# Side-chain replacements in a nanobody against a Eubacteriales dUTPase

The starting design is a single-domain antibody, or nanobody, with no settled place on its target: modelling cannot position it reliably. The target is a dUTPase from Eubacteriales, and the sequence may cover just one domain. All structures and binding changes described here come from computer prediction, with nothing measured.

Target sequence: MYHIAKLYQNEEKRLASSGEEIFSRQFFDKALLNFMSQLGMLYQTLSRKANRKELMGAYVNGFKGILTIGVALHCQEDISEPEIGSDRPLSEQVFFELYEKCNVLTYTLKDSAFYSLFSSYLALGKMLGLNFDDISYVYYEEKD

Starting nanobody: EVQLVESGGGLVQAGGSLRLSCVASGITIEDSFVAWYRQPPGNERDWVATIRSSTPYYADSVKGRFTVSRDNAKNTLYLQMNSLEPEDTATYYCWDTFRKIWGQGTLVTVSS

Residues are numbered sequentially along each chain, without an antibody numbering scheme. Every replacement is in the binder, whose recognition loops are CDR1, CDR2 and CDR3. Each variant is built on the running best, initially the starting design, and compared with it.

## p.Thr50Leu + p.Tyr57Val

Carrying p.Thr50Leu + p.Tyr57Val, the binder is predicted to bind the target less readily. Both CDR2 positions trade a hydroxyl-bearing side chain for an aliphatic one that cannot form hydrogen bonds. Neither design is placed reliably, so contacts cannot explain the decline, and neither replacement can be singled out. Both are dropped.

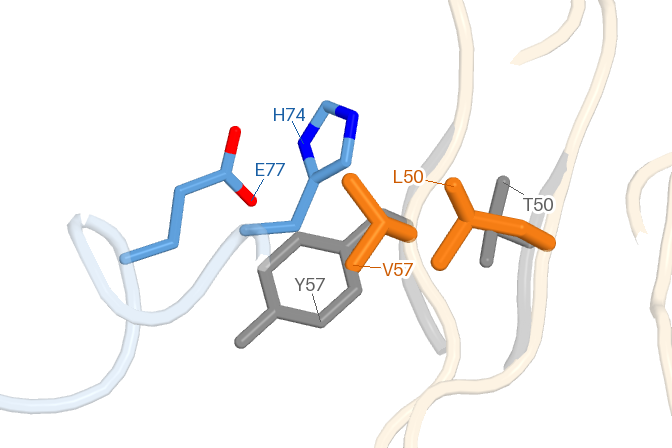
p.Thr50Leu + p.Tyr57Val with target His74 and Glu77, the old binder laid onto the new pose; in close-ups, old side chains are gray, new ones orange and target residues blue. Each close-up shows one of several predicted models, with close polar atoms joined by dashes; the discussion ignores those that don't recur across predictions.

## p.Ser54Gly + p.Pro56Ala

Judged against the running best, the p.Ser54Gly + p.Pro56Ala variant's modelled hold on the target is looser. Adding glycine and removing proline both tend to free a backbone, so CDR2 may become less ordered. With the binding position still uncertain, that is only a conjecture. The pair is discarded.

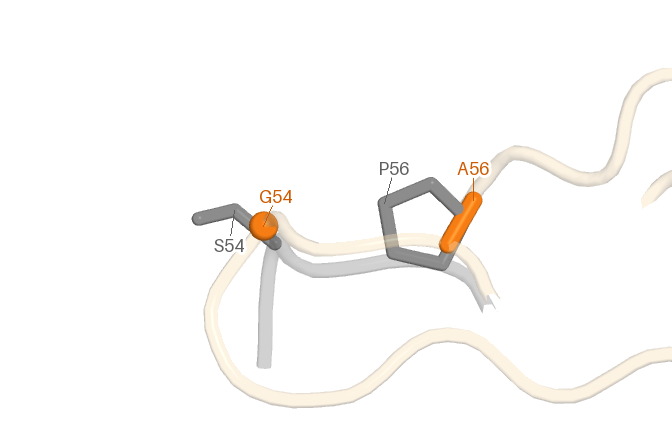
p.Ser54Gly + p.Pro56Ala, with no target residue near enough to draw.

## p.Thr50Met

p.Thr50Met probably impairs binding, according to the prediction. A long, nonpolar side chain replaces a short, polar one in CDR2, and no dependable contacts emerge to show why this matters. Thr50 stays.

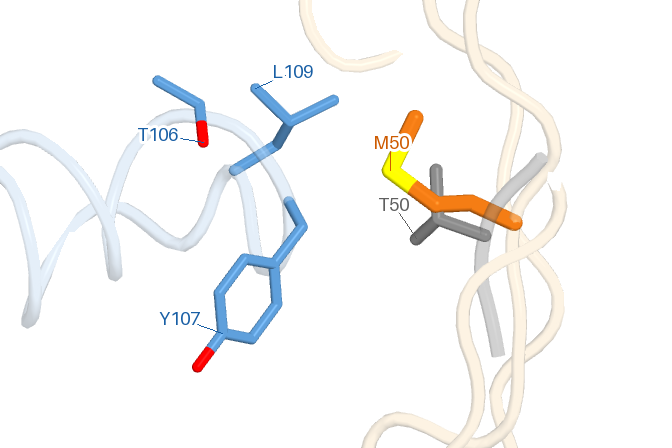
p.Thr50Met with target Thr106, Tyr107 and Leu109.

## p.Asp31Thr

With p.Asp31Thr, the binder is expected to bind the target about as before. Removing this negative charge from CDR1 leaves its placement unresolved, and the starting design remains the running best.

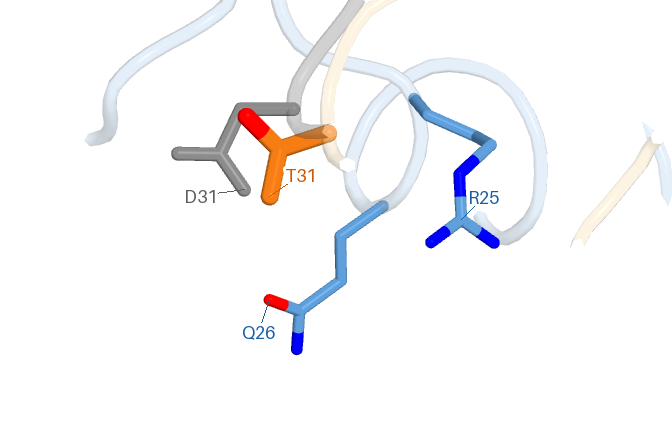
p.Asp31Thr with target Arg25 and Gln26.

## p.Thr97Pro

Against the running best, the p.Thr97Pro variant's predicted hold is far firmer. The binder now takes a definite position, with the proline ring in CDR3 resting against target Leu109. Next to it, binder Phe98 settles among target Phe23, Ser24, Arg25, Phe28, Leu73 and Leu109.

Proline offers a nonpolar surface suited to leucine and also changes the shapes the loop can adopt. Either effect may help seat Phe98. This variant becomes the running best.

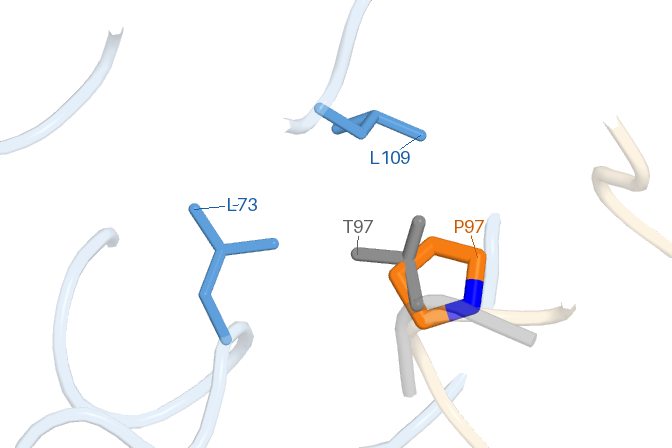
p.Thr97Pro with target Leu73 and Leu109.

## p.Phe98Ile

p.Phe98Ile probably impairs binding severely in the model. Besides occupying its largely hydrophobic pocket, Phe98 takes part in a backbone hydrogen bond with target His74. With isoleucine at this CDR3 position, the binder can no longer be placed reliably. Hydrophobicity alone seems insufficient, perhaps because a branched chain cannot cover the same surface as a flat ring. Phe98 is retained.

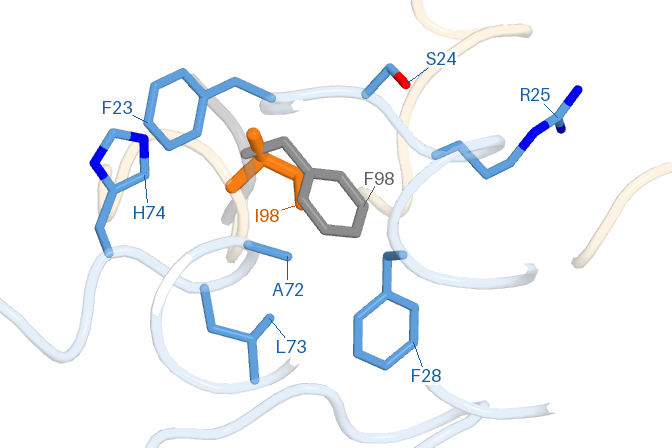
p.Phe98Ile with target residues including Phe23, Arg25, Phe28, Leu73 and His74.

## p.Tyr57Ser

Given p.Tyr57Ser, the binder is predicted to bind much less readily. Tyr57 in CDR2 lies against target Tyr107, and serine still reaches that residue, though with far less surface to offer. Elsewhere, binder Asp31 gains a backbone-to-backbone hydrogen bond with target Arg25, while binder Lys100 gains a hydrogen bond to the target's Leu73 backbone and a salt bridge to its Asp111.

These additions evidently fail to compensate, which suggests that the contact between the tyrosine rings is valuable. Tyr57 stays.

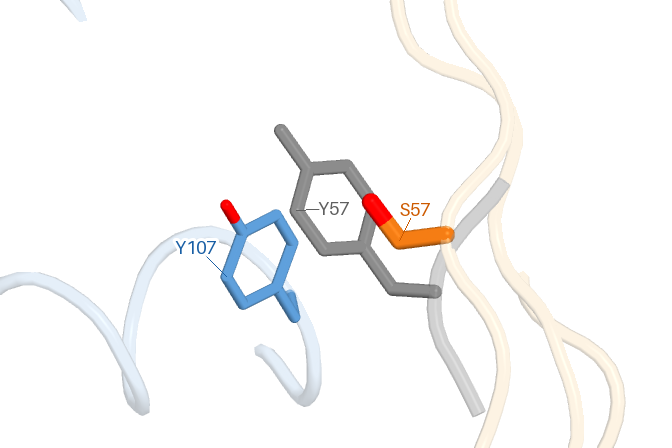
p.Tyr57Ser with target Tyr107.

## p.Phe98Ala

Compared with the running best, the p.Phe98Ala variant has a far looser computed hold. Alanine leaves only a methyl group to fill the space between target Phe23, Phe28, Leu73 and Leu109, and the binding position becomes uncertain. Together with the isoleucine result, this points to the CDR3 phenylalanine as an anchor, and it is kept.

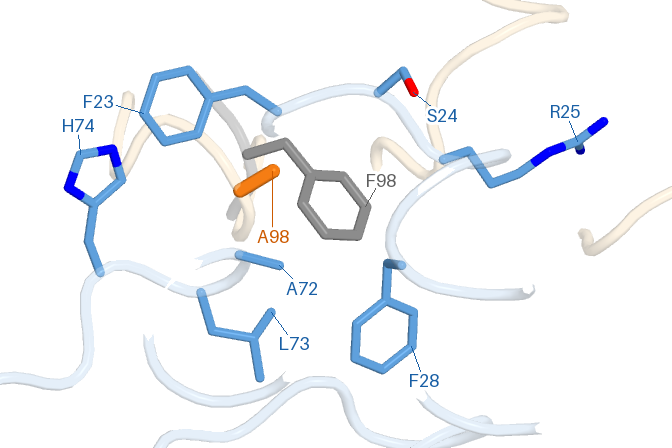
p.Phe98Ala with target residues including Phe23, Arg25, Phe28, Leu73 and His74.

## p.Lys100Ser

p.Lys100Ser is expected to impair binding greatly. Lys100 in CDR3 rests against target His74 and forms a salt bridge with target Glu77. Serine, short and neutral, only grazes the histidine and cannot pair charges with the glutamate. Both reach and charge may matter, and the lysine remains.

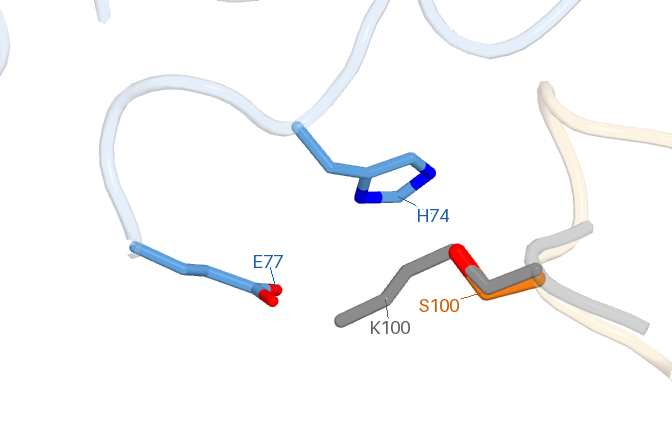
p.Lys100Ser with target His74 and Glu77.

## p.Phe33Leu + p.Arg52Ser

Bearing p.Phe33Leu + p.Arg52Ser, the binder is predicted to bind far less readily. Phe33 in CDR1 had lain against target Arg25, Tyr107 and Leu109. Arg52 in CDR2 had formed a salt bridge with target Asp29 and a hydrogen bond to the target's Thr106 backbone, despite sitting near the like charge of Arg25.

Serine removes that possible repulsion but also the charge pairing, while leucine gives up the aromatic ring. The variant has no dependable placement, and the loss cannot be divided between the replacements. Neither is kept.

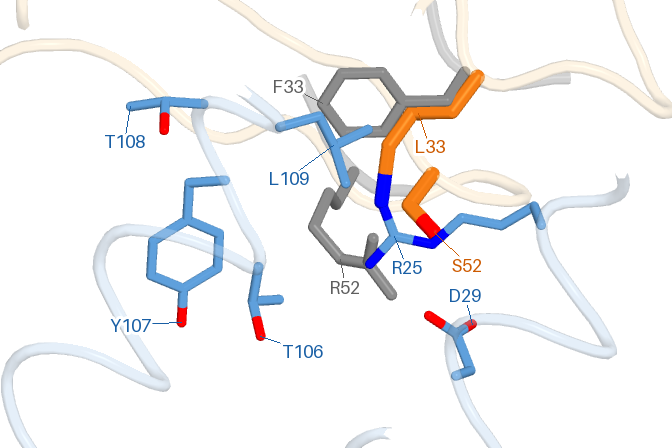
p.Phe33Leu + p.Arg52Ser with target residues including Arg25, Asp29, Thr106, Tyr107 and Leu109.

## p.Ser32Lys + p.Lys100Tyr

Beside the running best, the p.Ser32Lys + p.Lys100Tyr variant's modelled hold is much looser. Ser32 in CDR1 had just brushed target Arg25, so lysine there could bring positive charges together. Tyrosine at position 100 cannot reproduce the salt bridge to target Glu77. Either could contribute, but the binder's position is now too uncertain to tell. The pair is dropped.

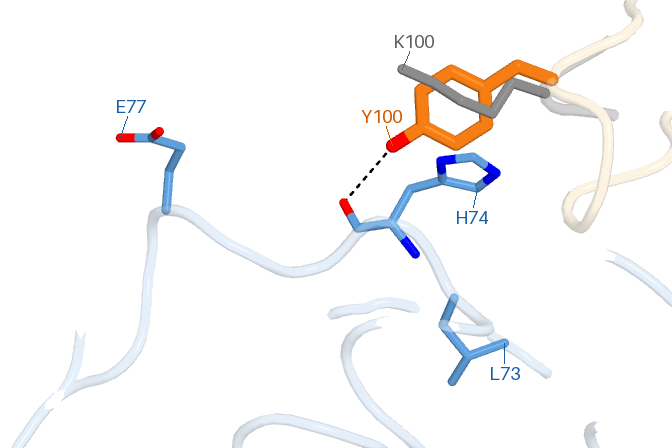
The p.Lys100Tyr replacement with target Leu73, His74 and Glu77.

## p.Phe33Asn

p.Phe33Asn probably makes little difference to predicted binding. Asparagine keeps the CDR1 contacts with target Arg25 and Leu109, gives up Tyr107, and adds a hydrogen bond to the target's Thr106 backbone. The polar bond may offset the lost ring surface, so this position need not be aromatic. With no clear gain, the running best keeps Phe33.

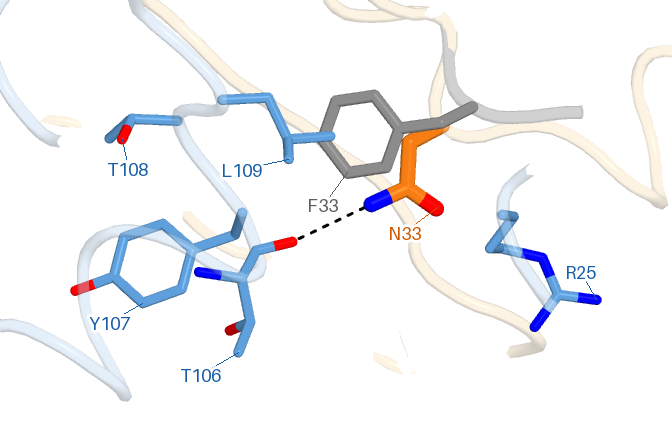
p.Phe33Asn with target Arg25, Thr106, Tyr107, Thr108 and Leu109.

## p.Tyr57Thr

With p.Tyr57Thr, the binder is computed to bind far less readily. The CDR2 ring that met target Tyr107 is gone, and the complex loses its defined arrangement. Threonine, like serine, retains a hydroxyl, so tyrosine's contribution more likely comes from its ring and reach. Tyr57 is again kept.

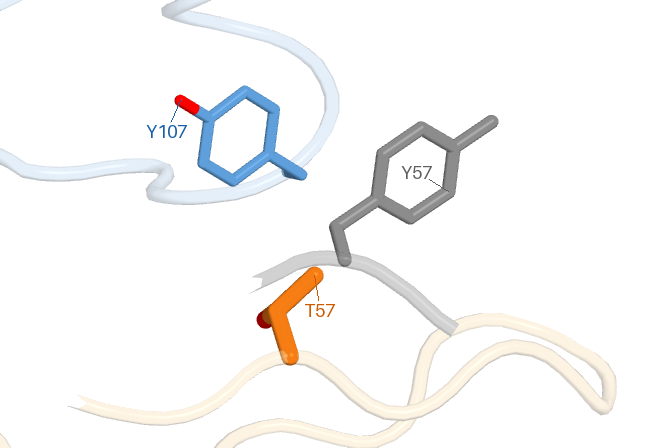
p.Tyr57Thr with target Tyr107.

## p.Lys100Thr

Judged against the running best, the p.Lys100Thr variant's predicted hold is far looser. Lysine's contacts with target His74 and Glu77 give way to an unresolved placement. As with serine, a small neutral residue appears to be a poor substitute for a long cationic one in this part of CDR3. Lys100 stays.

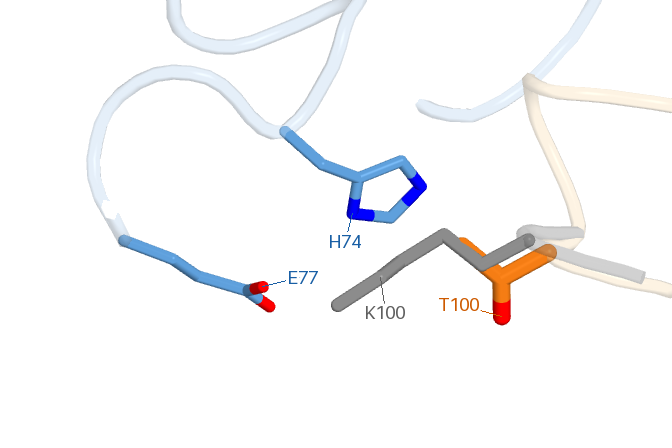
p.Lys100Thr with target His74 and Glu77.

## p.Ser32Gln

p.Ser32Gln probably improves binding in the model. Where serine only skimmed target Arg25, glutamine lightly meets both Ser24 and Arg25, and the neighboring binder Asp31 gains a backbone hydrogen bond with Arg25. A longer, uncharged polar side chain may help CDR1 settle along this stretch, although its own contacts are too light to explain much. The variant, with Pro97 and Gln32, becomes the running best.

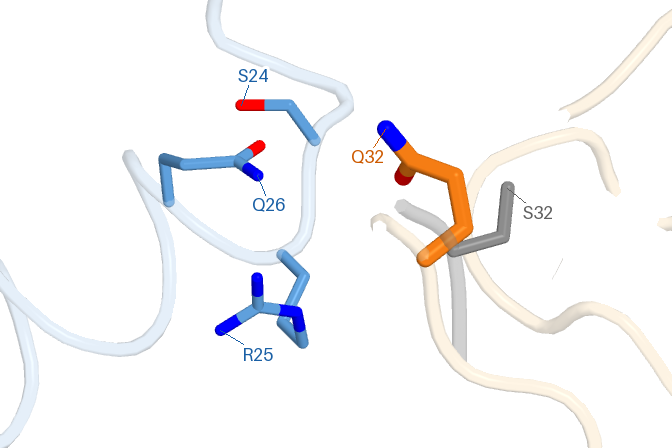
p.Ser32Gln with target Ser24, Arg25 and Gln26.

## p.Pro97Asn

Carrying p.Pro97Asn, the binder is expected to bind much less readily. Proline's contact with target Leu109 is lost, along with any reliable placement. Asparagine, like the original threonine, may be too polar to sit beside the leucine, or it may favor a different CDR3 shape. The replacement is not kept.

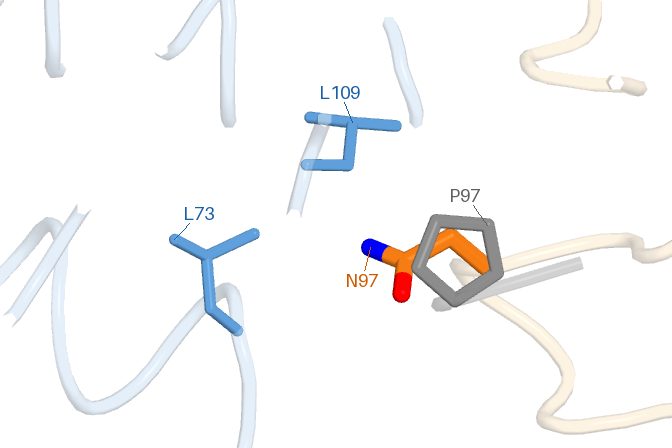
p.Pro97Asn with target Leu73 and Leu109.

## p.Phe33Tyr

Relative to the running best, the p.Phe33Tyr variant's computed hold is far looser. The CDR1 ring still meets target Arg25 and Leu109 but no longer Tyr107. Binder Arg52 loses its hydrogen bond to the target's Thr106 backbone, while binder Arg99 gains a salt bridge to target Glu21.

Asparagine also gave up Tyr107 without a penalty, so that loss alone is an unlikely cause. The added hydroxyl may instead crowd the site and disturb Arg52. Phe33 remains.

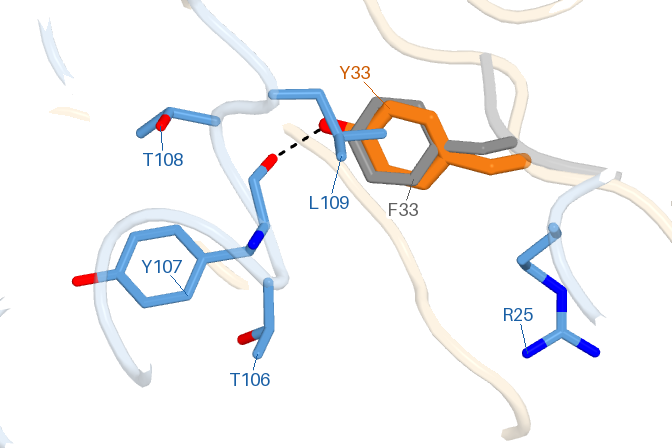
p.Phe33Tyr with target Arg25, Thr106, Tyr107, Thr108 and Leu109.

## p.Asp31Thr + p.Pro97Gly

p.Asp31Thr + p.Pro97Gly probably improves predicted binding. In CDR1, the backbone hydrogen bond at position 31 moves from target Arg25 to Gln26. Binder Gln32 now lies firmly against target Ser24 and hydrogen-bonds with the Arg25 backbone and with Gln26. In CDR3, glycine only grazes target Leu109, and binder Lys100 loses its salt bridge to target Glu77.

Closer engagement of CDR1 may outweigh those losses. Neither replacement can take the credit, since p.Asp31Thr alone was neutral on a different background and glycine was never tried alone. The result does suggest that position 97 needs neither proline's rigidity nor its close contact with Leu109. Both replacements are carried forward.

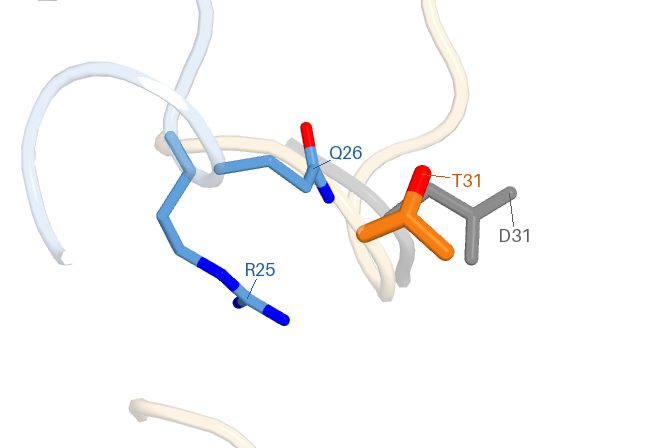
The p.Asp31Thr replacement with target Arg25 and Gln26.

## The resulting design

This last variant is the overall best. It differs from the start by p.Asp31Thr + p.Ser32Gln + p.Thr97Gly, has a confidently modelled interface, and is predicted to bind far better.

Final nanobody: EVQLVESGGGLVQAGGSLRLSCVASGITIETQFVAWYRQPPGNERDWVATIRSSTPYYADSVKGRFTVSRDNAKNTLYLQMNSLEPEDTATYYCWDGFRKIWGQGTLVTVSS

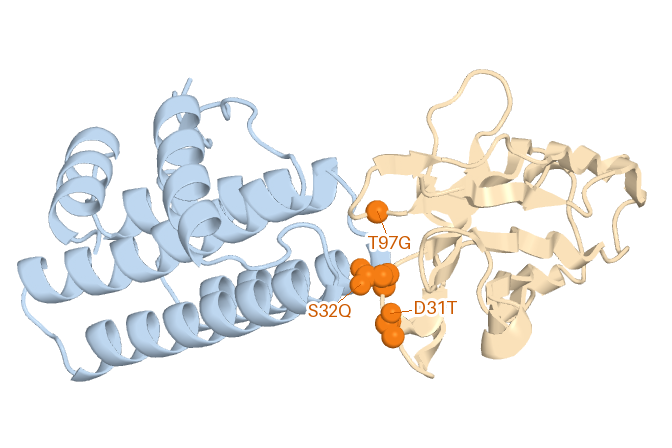
The final complex, with the target pale blue, the binder pale orange and side chains that differ from the start as orange spheres.

## What the predictions favor against this target

The predictions favor phenylalanine at binder position 98, filling the pocket lined by target Phe23, Phe28, Leu73 and Leu109. Smaller aliphatic residues fare badly there. Position 97 accommodates proline or, alongside Thr31, glycine, while threonine and asparagine leave the binder unplaced. Position 100 favors a long, positive side chain. Its lysine ends up against target His74 and paired with Asp111, so the acidic partner can apparently vary.

Target Tyr107 is the other focus, met by binder Trp47, Thr50 and Tyr57. The predictions favor keeping the ring at 57 and avoiding serine or threonine there. Thr50 hydrogen-bonds to the Tyr107 backbone, which may explain the poorer result with methionine. Binder Arg52 pairs with target Asp29, and framework Asp46 with target Lys110, though neither contribution is tested in isolation.

Along target Ser24 to Gln26, the favored CDR1 offers backbone hydrogen bonds and a neutral, polar glutamine at position 32. Position 33 accepts phenylalanine or asparagine, but tyrosine is best avoided. New salt bridges elsewhere do not rescue the variants that alter Tyr57 or Phe33, so the predictions favor preserving the fit at these positions before adding charged contacts.